# Designing a minibinder against a DUF2461 domain-containing protein

The target was a DUF2461 domain-containing protein from Alphaproteobacteria.

Target sequence: MSDGFDSMVARARTFLAELAQNNDRVWFDAHKQVFKAEIEDPAKLLTELFAEDLSRLTGAAHEGKMGRIYRDVRFSKDKSPYNTYLHCYWRGGGHPAQGWLLNIRTEGVELMTGLHALDADGVRQYRAAVDSDGDALVEAMDVAEAAGADLMSFGDEVLKRVPKPFEADHRHADLLKRKQIIMGRRLTEADMADGLIAAMTAAAHNLVPFWRWCSEAMRPDA

Starting binder sequence: DFLKSFKSLLSLARSVAEKIFSLMKEAENSDGDDSEELLKRVKRLFKVLLKFLKKFLKNFLEFFFK

Co-folded model of the target and the binder:
């Protein structure tokens, strides 16, 4: 049963495909009211609703925000002024690198969570948590993977060698080589058959153990 | 088409209203701090719903009176 947000996503994917073929200010300005009324405003509403669901699922208050459609092209060879994706993101774990992301692209829809853009101190803290509690991380990842989530790769460098001070034969060597850790669940049309929020909530439910591990790992006293 | 957009917007409003109702029922069956927290969520969602309905009515009136 549709909740109206699955229809909004379908409209957004069509709009993004057209935008990709007409990525200029003249075209976007001519279609801006449709974008606001049928995509942007419903997506902001979705973001508010799902913040409440994430708060209930995790026990931590969450706030969400819709990403901007405008690209920063100052240092890019590609001067296209608009993103050809939509992001909705949520924070609730306390650490700036931790969050949830809904990524809407022409190719599909994915809900993700984890630790992204850790600074040097954050990477050290993550690795300390892997060293002391890595078996629990693997268990949380197994729960997510059994439900159809995947460990993501974004072209971020994974070290070739286990970083100091950890030993090369560390039982969690592969996790220590990472500078970020993100799991994602693609939402198929079958997943969204009963509406987008239900699909997102089911995906999030199975990602909560992983989210919680990340939250505990990044606490200031950890 | 406006009629398709109108139907989709009504579905969105219905989804928010159903969530609000569900939270109000849960708050009624809860006690103390749990009930207060649920009612804070209801208040926030109700503000979101009103903001959405205001934009919806503006678009609807503009369609019929342009």
């Amino acid at each position: 049963m549709s909740d109206g947000f699955d229809s909004m996503v379908a409209r957004a994917r069509t709009f993004l495909a057209e935008l990709a073929q007409n990525n200029d200010r003249v075209w976007f300005d001519a279609h801006k009211q449709v974008f606001k009324a049928e995509i942007e405003d419903p997506a902001k509403l979705l973001t508010e609703l799902f913040a409440e669901d994430l708060s209930r699922l995790t026990g931590a208050a969450h706030e969400g925000k819709m990403g901007r459609i405008y690209r920063d092209v100052r240092f890019s060879k590609d001067k296209s002024p608009y993103n050809t994706y939509l992001h909705c993101y949520w924070r609730g774990g306390g650490h700036p690198a931790q969050g949830w992301l809904l990524n809407i692209r022409t190719e599909g829809v994915e809900l993700m969570t984890g630790l992204h853009a850790l600074d040097a101190d954050g990477v050290r803290q993550y690795r300390a948590a892997v060293d002391s509690d890595g078996d629990a991380l693997v268990e949380a990842m197994d729960v997510a993977e059994a439900a159809g989530a995947d460990l993501m790769s974004f072209g971020d460098e994974v070290l070739k060698r286990v970083p100091k001070p950890f030993e090369a034969d560390h039982r969690h060597a592969d996790l220590l080589k990472r500078k970020q850790i993100i799991m994602g669940r693609r939402l198929t049309e079958a997943d969204m058959a009963d509406g987008l929020i239900a699909a997102m909530t089911a995906a999030a439910h199975n990602l909560v153990p992983f989210w919680r591990w990340c939250s505990e790992a990044m606490r200031p006293d950890a | 088409d406006f009629l398709k957009s109108f139907k989709s917007l009504l579905s969105l409003a219905r989804s928010v209203a159903e969530k609000i109702f569900s939270l109000m029922k849960e708050a009624e069956n809860s006690d103390g701090d749990d009930s207060e927290e649920l009612l804070k969520r209801v208040k926030r969602l109700f503000k979101v719903l009103l903001k959405f309905l205001k934009k919806f009515l503006k678009n609807f009136l503009e369609f019929f009176f342009k």

All structures and binding effects described here were computed, and would need confirming by experiment.

## Step 1: E26M + K55N

With E26M + K55N, the binder was predicted to bind about as strongly as before. The pair removed a charge from each helix, at binder Glu26 in the first and Lys55 in the second. Neither version could be placed reliably on the target, so there were no contacts to compare. The starting sequence remained the working design.

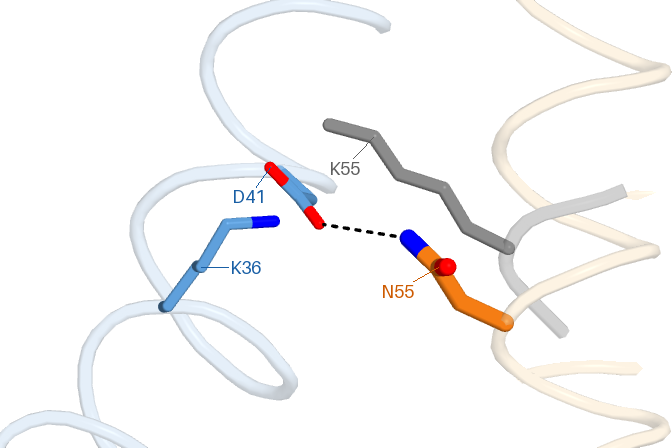
K55N near target Lys36 and Asp41, with the old side chain in gray, the new one in orange and target residues in blue. Only one of the repeated predictions is pictured each time, with dashes for its possible hydrogen bonds; only those that persist from model to model count as bonds in the text.

## Step 2: S15H + L38D

S15H + L38D was a predicted setback. A small serine in the binder's first helix became a bulkier histidine, and a leucine in the second became aspartate, which generally suits a helix poorly. The binding position was still uncertain, so contacts could not explain the decline. Both substitutions were dropped.

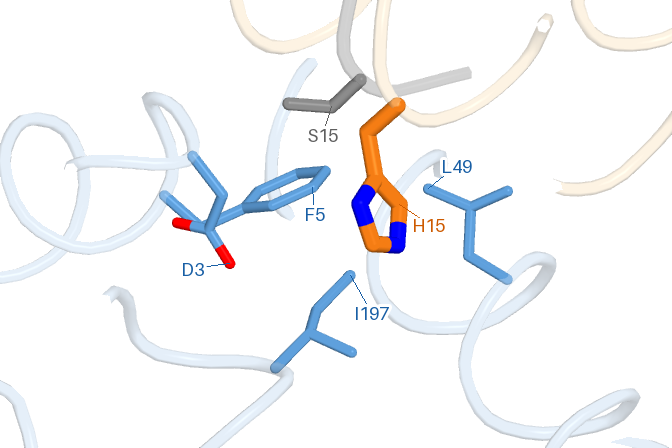
S15H with target Asp3, Phe5, Leu49 and Ile197.

## Step 3: L12G + F52M

After L12G + F52M, the binder was expected to bind more loosely. Glycine removed a hydrophobic side chain from the first helix and made its backbone more flexible, while methionine replaced an aromatic ring in the second. Either might have been costly, but again there was no dependable complex to inspect. The working design was unchanged.

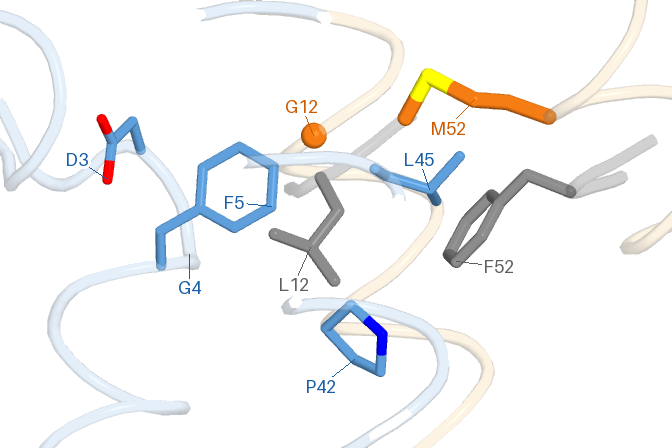
L12G + F52M with target Asp3, Gly4, Phe5, Pro42 and Leu45.

## Step 4: K19R + V48L

Edited by K19R + V48L, the binder was predicted to bind far more strongly, and a defined interface appeared. Arg19, in the first helix, lay against target Leu49, hydrogen-bonded to its backbone and formed a salt bridge with target Asp53. Leu48, in the second helix, rested against target Lys44 and Leu45.

Arginine's broad guanidinium group can serve several acceptors at once, and leucine reaches further than valine and favors helices. Either could have helped seat the binder. Both were carried into the working design.

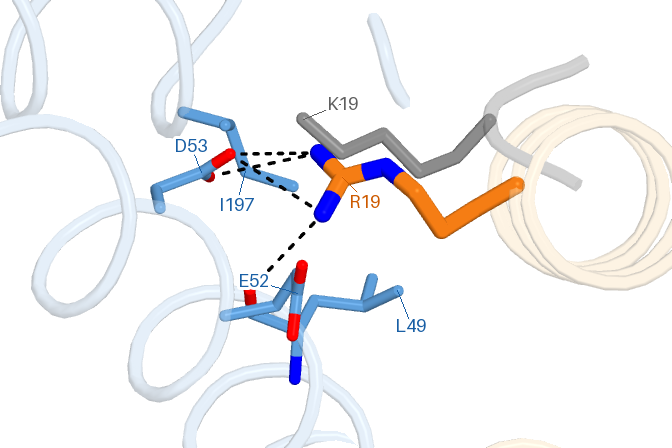
K19R with target Leu49, Glu52, Asp53 and Ile197.

## Step 5: S8F + F63I

S8F + F63I was a computed improvement. Binder Ser8 had only hydrogen-bonded to target Ser7, whereas Phe8 spread across target Ser7, Met8, Arg11, Glu38 and Pro42. Near the end of the second helix, Phe63 had made no consistent contact, and Ile63 just grazed target Gln33.

The binder also shifted. Its Ser5 gained a hydrogen bond to target Glu38, its Leu23 left target Glu52, and its Arg41 gave up a salt bridge with target Glu48 and came close to the like-charged target Arg56. The surface buried by the new ring seemed the likeliest source of the gain, though it was not tested alone. Both substitutions were kept.

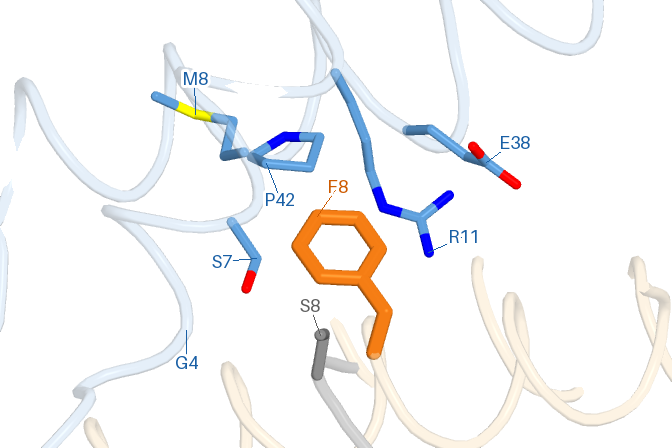
S8F with target Gly4, Ser7, Met8, Arg11, Glu38 and Pro42.

## Step 6: F8Y + K55H

After F8Y + K55H, modelled binding was essentially unchanged. Binder Tyr8 retained most of the phenylalanine's contacts, losing target Pro42 but adding a hydrogen bond to the backbone of target Glu38. His55 only brushed target Asp41, with which Lys55 had formed a salt bridge. Either both changes mattered little or they offset each other. The working design kept Phe8 and Lys55.

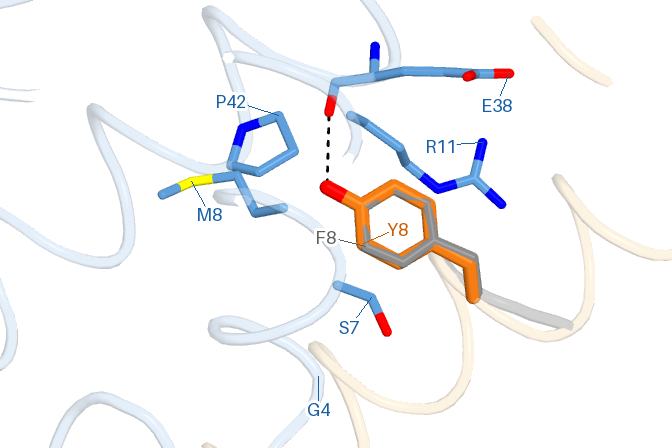
F8Y with target Gly4, Ser7, Met8, Arg11, Glu38 and Pro42.

## Step 7: K4F + R19K

With K4F + R19K, the binder was predicted to bind much less strongly. Binder position 4 made only glancing contact with target Arg11, as either lysine or phenylalanine. Lys19 preserved the salt bridge to target Asp53 but lost both the packing and the backbone hydrogen bond at target Leu49. The hydrogen bond from binder Ser5 to target Glu38 also disappeared.

Read alongside step 4, this suggested that position 19 needed arginine's shape and hydrogen bonding as well as its charge. The pair was discarded.

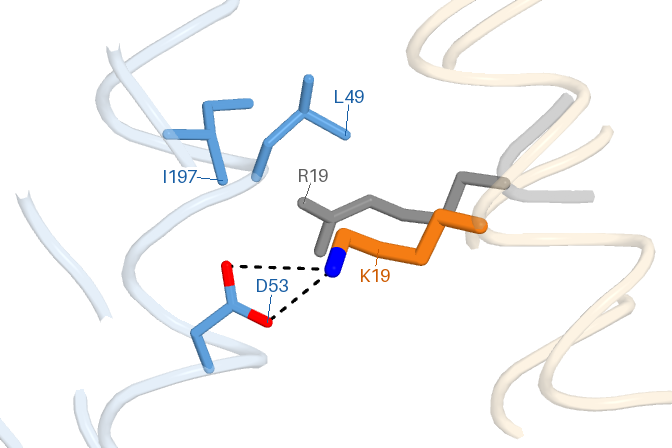
R19K with target Leu49, Asp53 and Ile197.

## Step 8: F8H + S15K

F8H + S15K was a large predicted setback. Binder His8 still met target Ser7, Met8 and Arg11 and picked up Gly4, but no longer reached Glu38 or Pro42. Binder Ser15 had hydrogen-bonded to the backbone of target Asp3; Lys15 lay against target Asp3 and Phe5 without that bond. A smaller, more polar ring may have covered its patch poorly, and the long lysine may have crowded the target's N-terminal segment. Neither was retained.

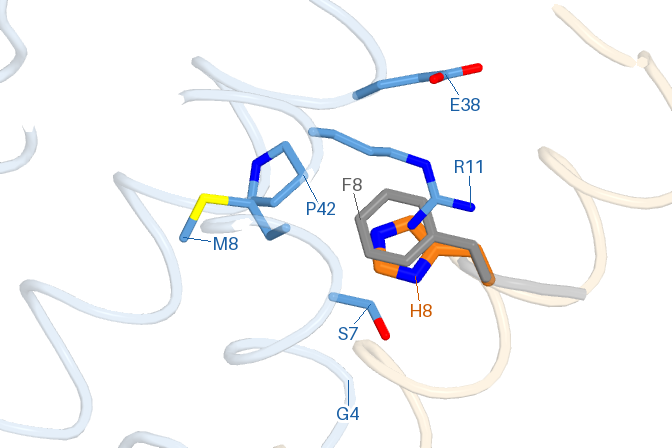
F8H with target Gly4, Ser7, Met8, Arg11, Glu38 and Pro42.

## Step 9: L38F + R41Q

After L38F + R41Q, the binder was expected to bind much as before. In the second helix, Leu38 had only skimmed target Arg56, and Phe38 made no lasting contact. Binder Arg41 had formed a salt bridge with target Glu52 while sitting beside the positive target Arg56, and Gln41 gave up both interactions. Losing an attraction together with a repulsion plausibly came out even. The working design stayed as it was.

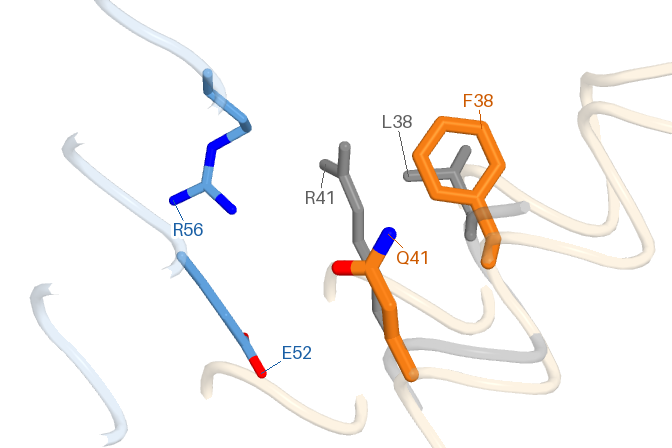
L38F + R41Q with target Glu52 and Arg56.

## Step 10: L12Y

Edited by L12Y, the binder was predicted to bind less strongly. Binder Leu12 had nestled against target Gly4, Phe5 and Pro42. Tyrosine kept these contacts, reached target Leu45 and hydrogen-bonded to target Arg11. However, binder Phe8 lost its hold on target Met8 and Glu38, and binder Ser5 lost its hydrogen bond to that glutamate. The large ring seemed to gain its contacts at its neighbors' expense, and it was not kept.

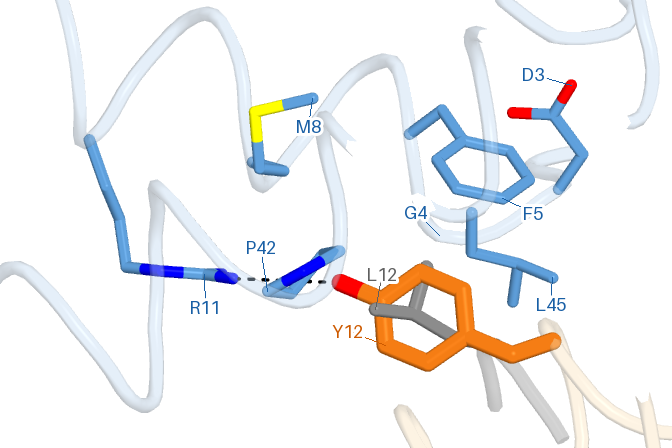
L12Y with target Asp3, Gly4, Phe5, Met8, Arg11, Pro42 and Leu45.

## Step 11: R41A + K55R

R41A + K55R was a wash in the predictions. Binder Ala41 hardly reached target Glu52, so the salt bridge and the nearby repulsion were both gone, as in step 9. Binder Arg55 maintained the salt bridge to target Asp41 and added some packing against it. Arg41 again appeared dispensable, and either basic residue seemed to serve at position 55. The working design was left alone.

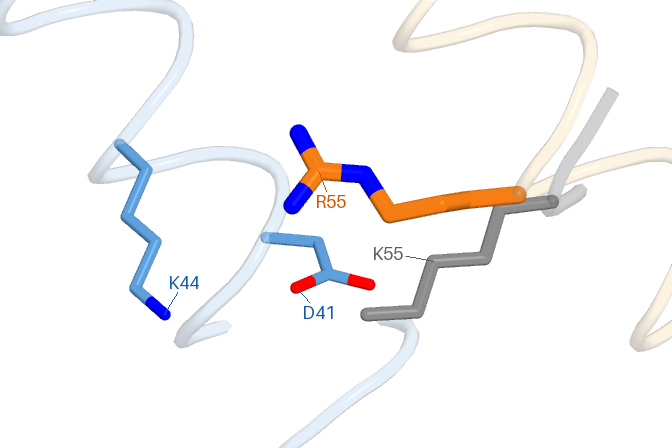
K55R with target Asp41 and Lys44.

## Step 12: K4E + F8S

After K4E + F8S, the binder was computed to bind more loosely. Binder Glu4 lost the faint contact that lysine had made with target Arg11. Ser8 only grazed target Gly4 and Ser7, vacating the patch that phenylalanine had covered, and binder Val16 and Leu48 both came away from target Leu45. The missing ring was the more plausible cause, consistent with step 5. Both substitutions were set aside.

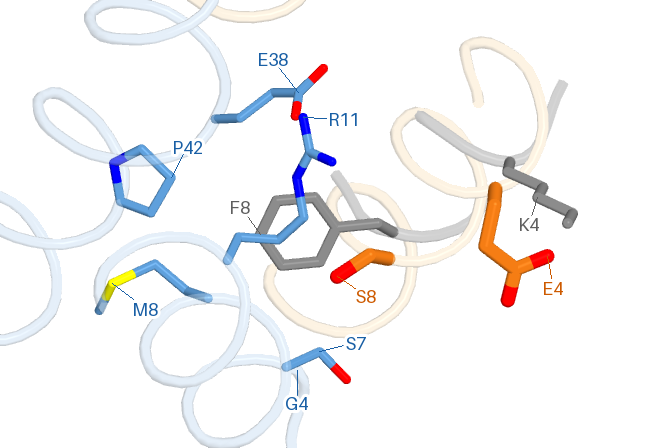
K4E + F8S with target Gly4, Ser7, Met8, Arg11, Glu38 and Pro42.

## Step 13: L12I

With L12I alone, the binder was predicted to bind far more strongly. Binder Ile12 touched the same target residues as leucine, Gly4, Phe5 and Pro42, so its own contacts did not explain the gain. The differences lay further along the interface. Binder Arg19 added a salt bridge to target Glu52, binder Leu23 settled against that glutamate, and binder Arg44 switched from target Glu52 to Glu48. Binder Arg41 also stopped pressing against target Arg56.

Isoleucine branches at its beta carbon, putting bulk closer to the backbone, which may have let the whole helix sit better. L12I joined the working design.

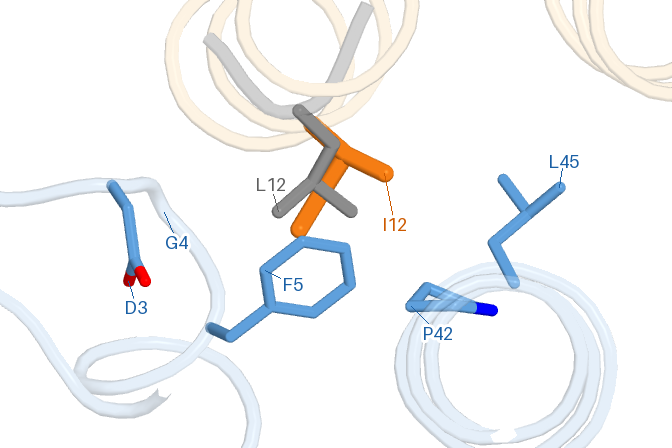
L12I with target Asp3, Gly4, Phe5, Pro42 and Leu45.

## Step 14: I12V + R44K

I12V + R44K was predicted to make little difference. Binder Val12 still contacted target Gly4, Phe5 and Pro42, and binder Lys44 preserved the salt bridge with target Glu48. Valine is also beta-branched, which supported the idea that a compact, branched shape suited position 12. With no clear gain, the working design retained Ile12 and Arg44.

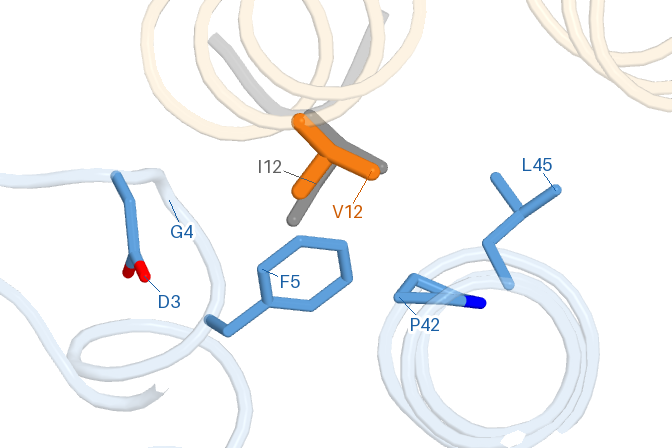
I12V with target Asp3, Gly4, Phe5, Pro42 and Leu45.

## Step 15: R19M + L48N

After R19M + L48N, the binder was expected to bind much more loosely. Binder Met19 still lay against target Leu49, but could provide neither the backbone hydrogen bond nor the salt bridges to target Glu52 and Asp53. Binder Leu48 had by now been resting against target Glu48, while the shorter, polar Asn48 made only marginal contact there and with target Leu45. Both losses could have contributed, and the pair was dropped.

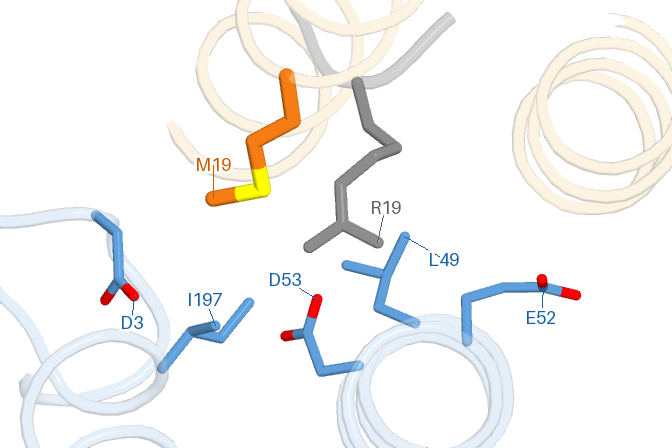
R19M with target Asp3, Leu49, Glu52, Asp53 and Ile197.

## Step 16: S15Y + R44H

Edited by S15Y + R44H, the binder was predicted to bind less strongly. Binder Tyr15 exchanged the serine's hydrogen bond to the backbone of target Asp3 for packing against target Asp3, Leu49 and Ile197. Binder His44 lost the salt bridge to target Glu48. Binder Arg19 and Leu23 also lost their contacts with target Glu52, perhaps because the tyrosine displaced their helix, although the two substitutions could not be separated. Neither was carried forward.

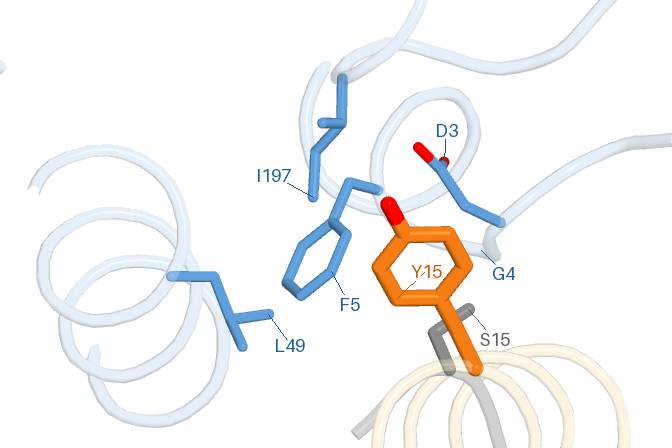
S15Y with target Asp3, Gly4, Phe5, Leu49 and Ile197.

## Step 17: R19I + L23I

R19I + L23I was a large computed setback. Binder Ile19 lost the arginine's whole network with target Leu49, Glu52 and Asp53, and merely brushed target Ile197. Binder Ile23 no longer held contact with target Glu52. Further away, binder Ile12 left target Pro42, and binder Glu26 lost its salt bridge to target Arg56. A short hydrophobic side chain at position 19 was probably a poor match for this acidic site. The working design was unchanged.

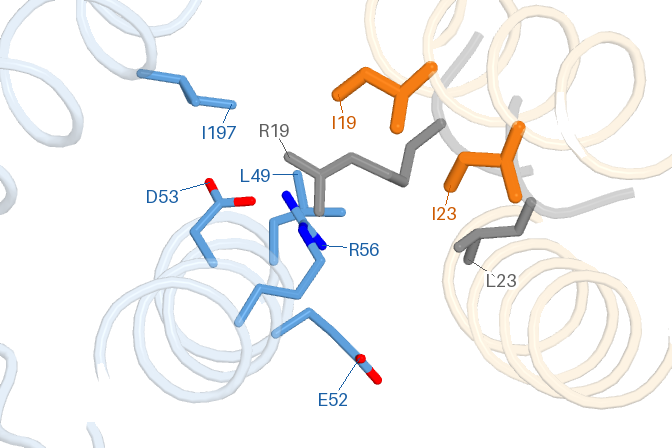
R19I + L23I with target Leu49, Glu52, Asp53, Arg56 and Ile197.

## The final design and what the target wants

The best design was the one reached in step 13, carrying S8F + L12I + K19R + V48L + F63I. It had a confidently modelled interface and far stronger predicted binding than the starting sequence.

Final binder sequence: DFLKSFKFLLSIARSVAERIFSLMKEAENSDGDDSEELLKRVKRLFKLLLKFLKKFLKNFLEIFFK

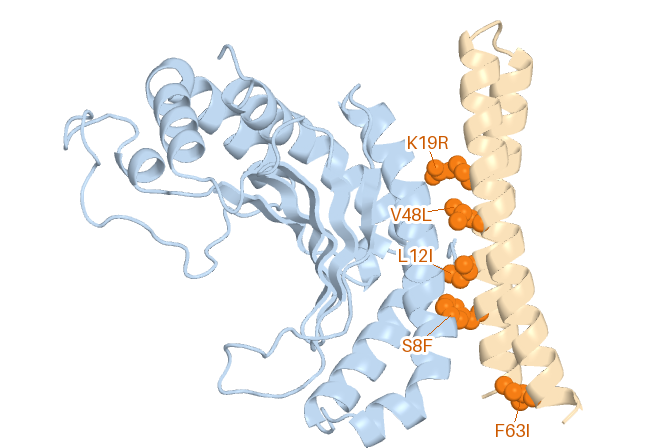
The final complex, with the target in pale blue, the binder in pale orange and the side chains that differ from the start as orange spheres.

The predictions favored a first helix anchored at binder positions 8, 12 and 19. Position 8 preferred phenylalanine or tyrosine, lying across target Ser7, Met8, Arg11 and Glu38. Position 12 preferred a beta-branched hydrophobic residue, isoleucine or valine, against target Gly4, Phe5 and Pro42. Position 19 preferred arginine, which engaged the backbone of target Leu49 together with Glu52 and Asp53. Between these anchors, the small binder Ser15 hydrogen-bonded to the backbone of target Asp3.

On the second helix, the favored designs had Leu48 and Phe52 packed against the target helix running from Asp41 to Leu49, and arginine or lysine at position 44 paired with target Glu48. Binder positions 38, 41 and 55 appeared tolerant of change, even where a salt bridge was lost.

The predictions argued against tyrosine at position 12 and, from paired substitutions, against replacing Arg19 even with lysine, putting serine or histidine at position 8, or enlarging Ser15. They favored side chains that fitted without disturbing their neighbors over larger ones that simply touched more of the target.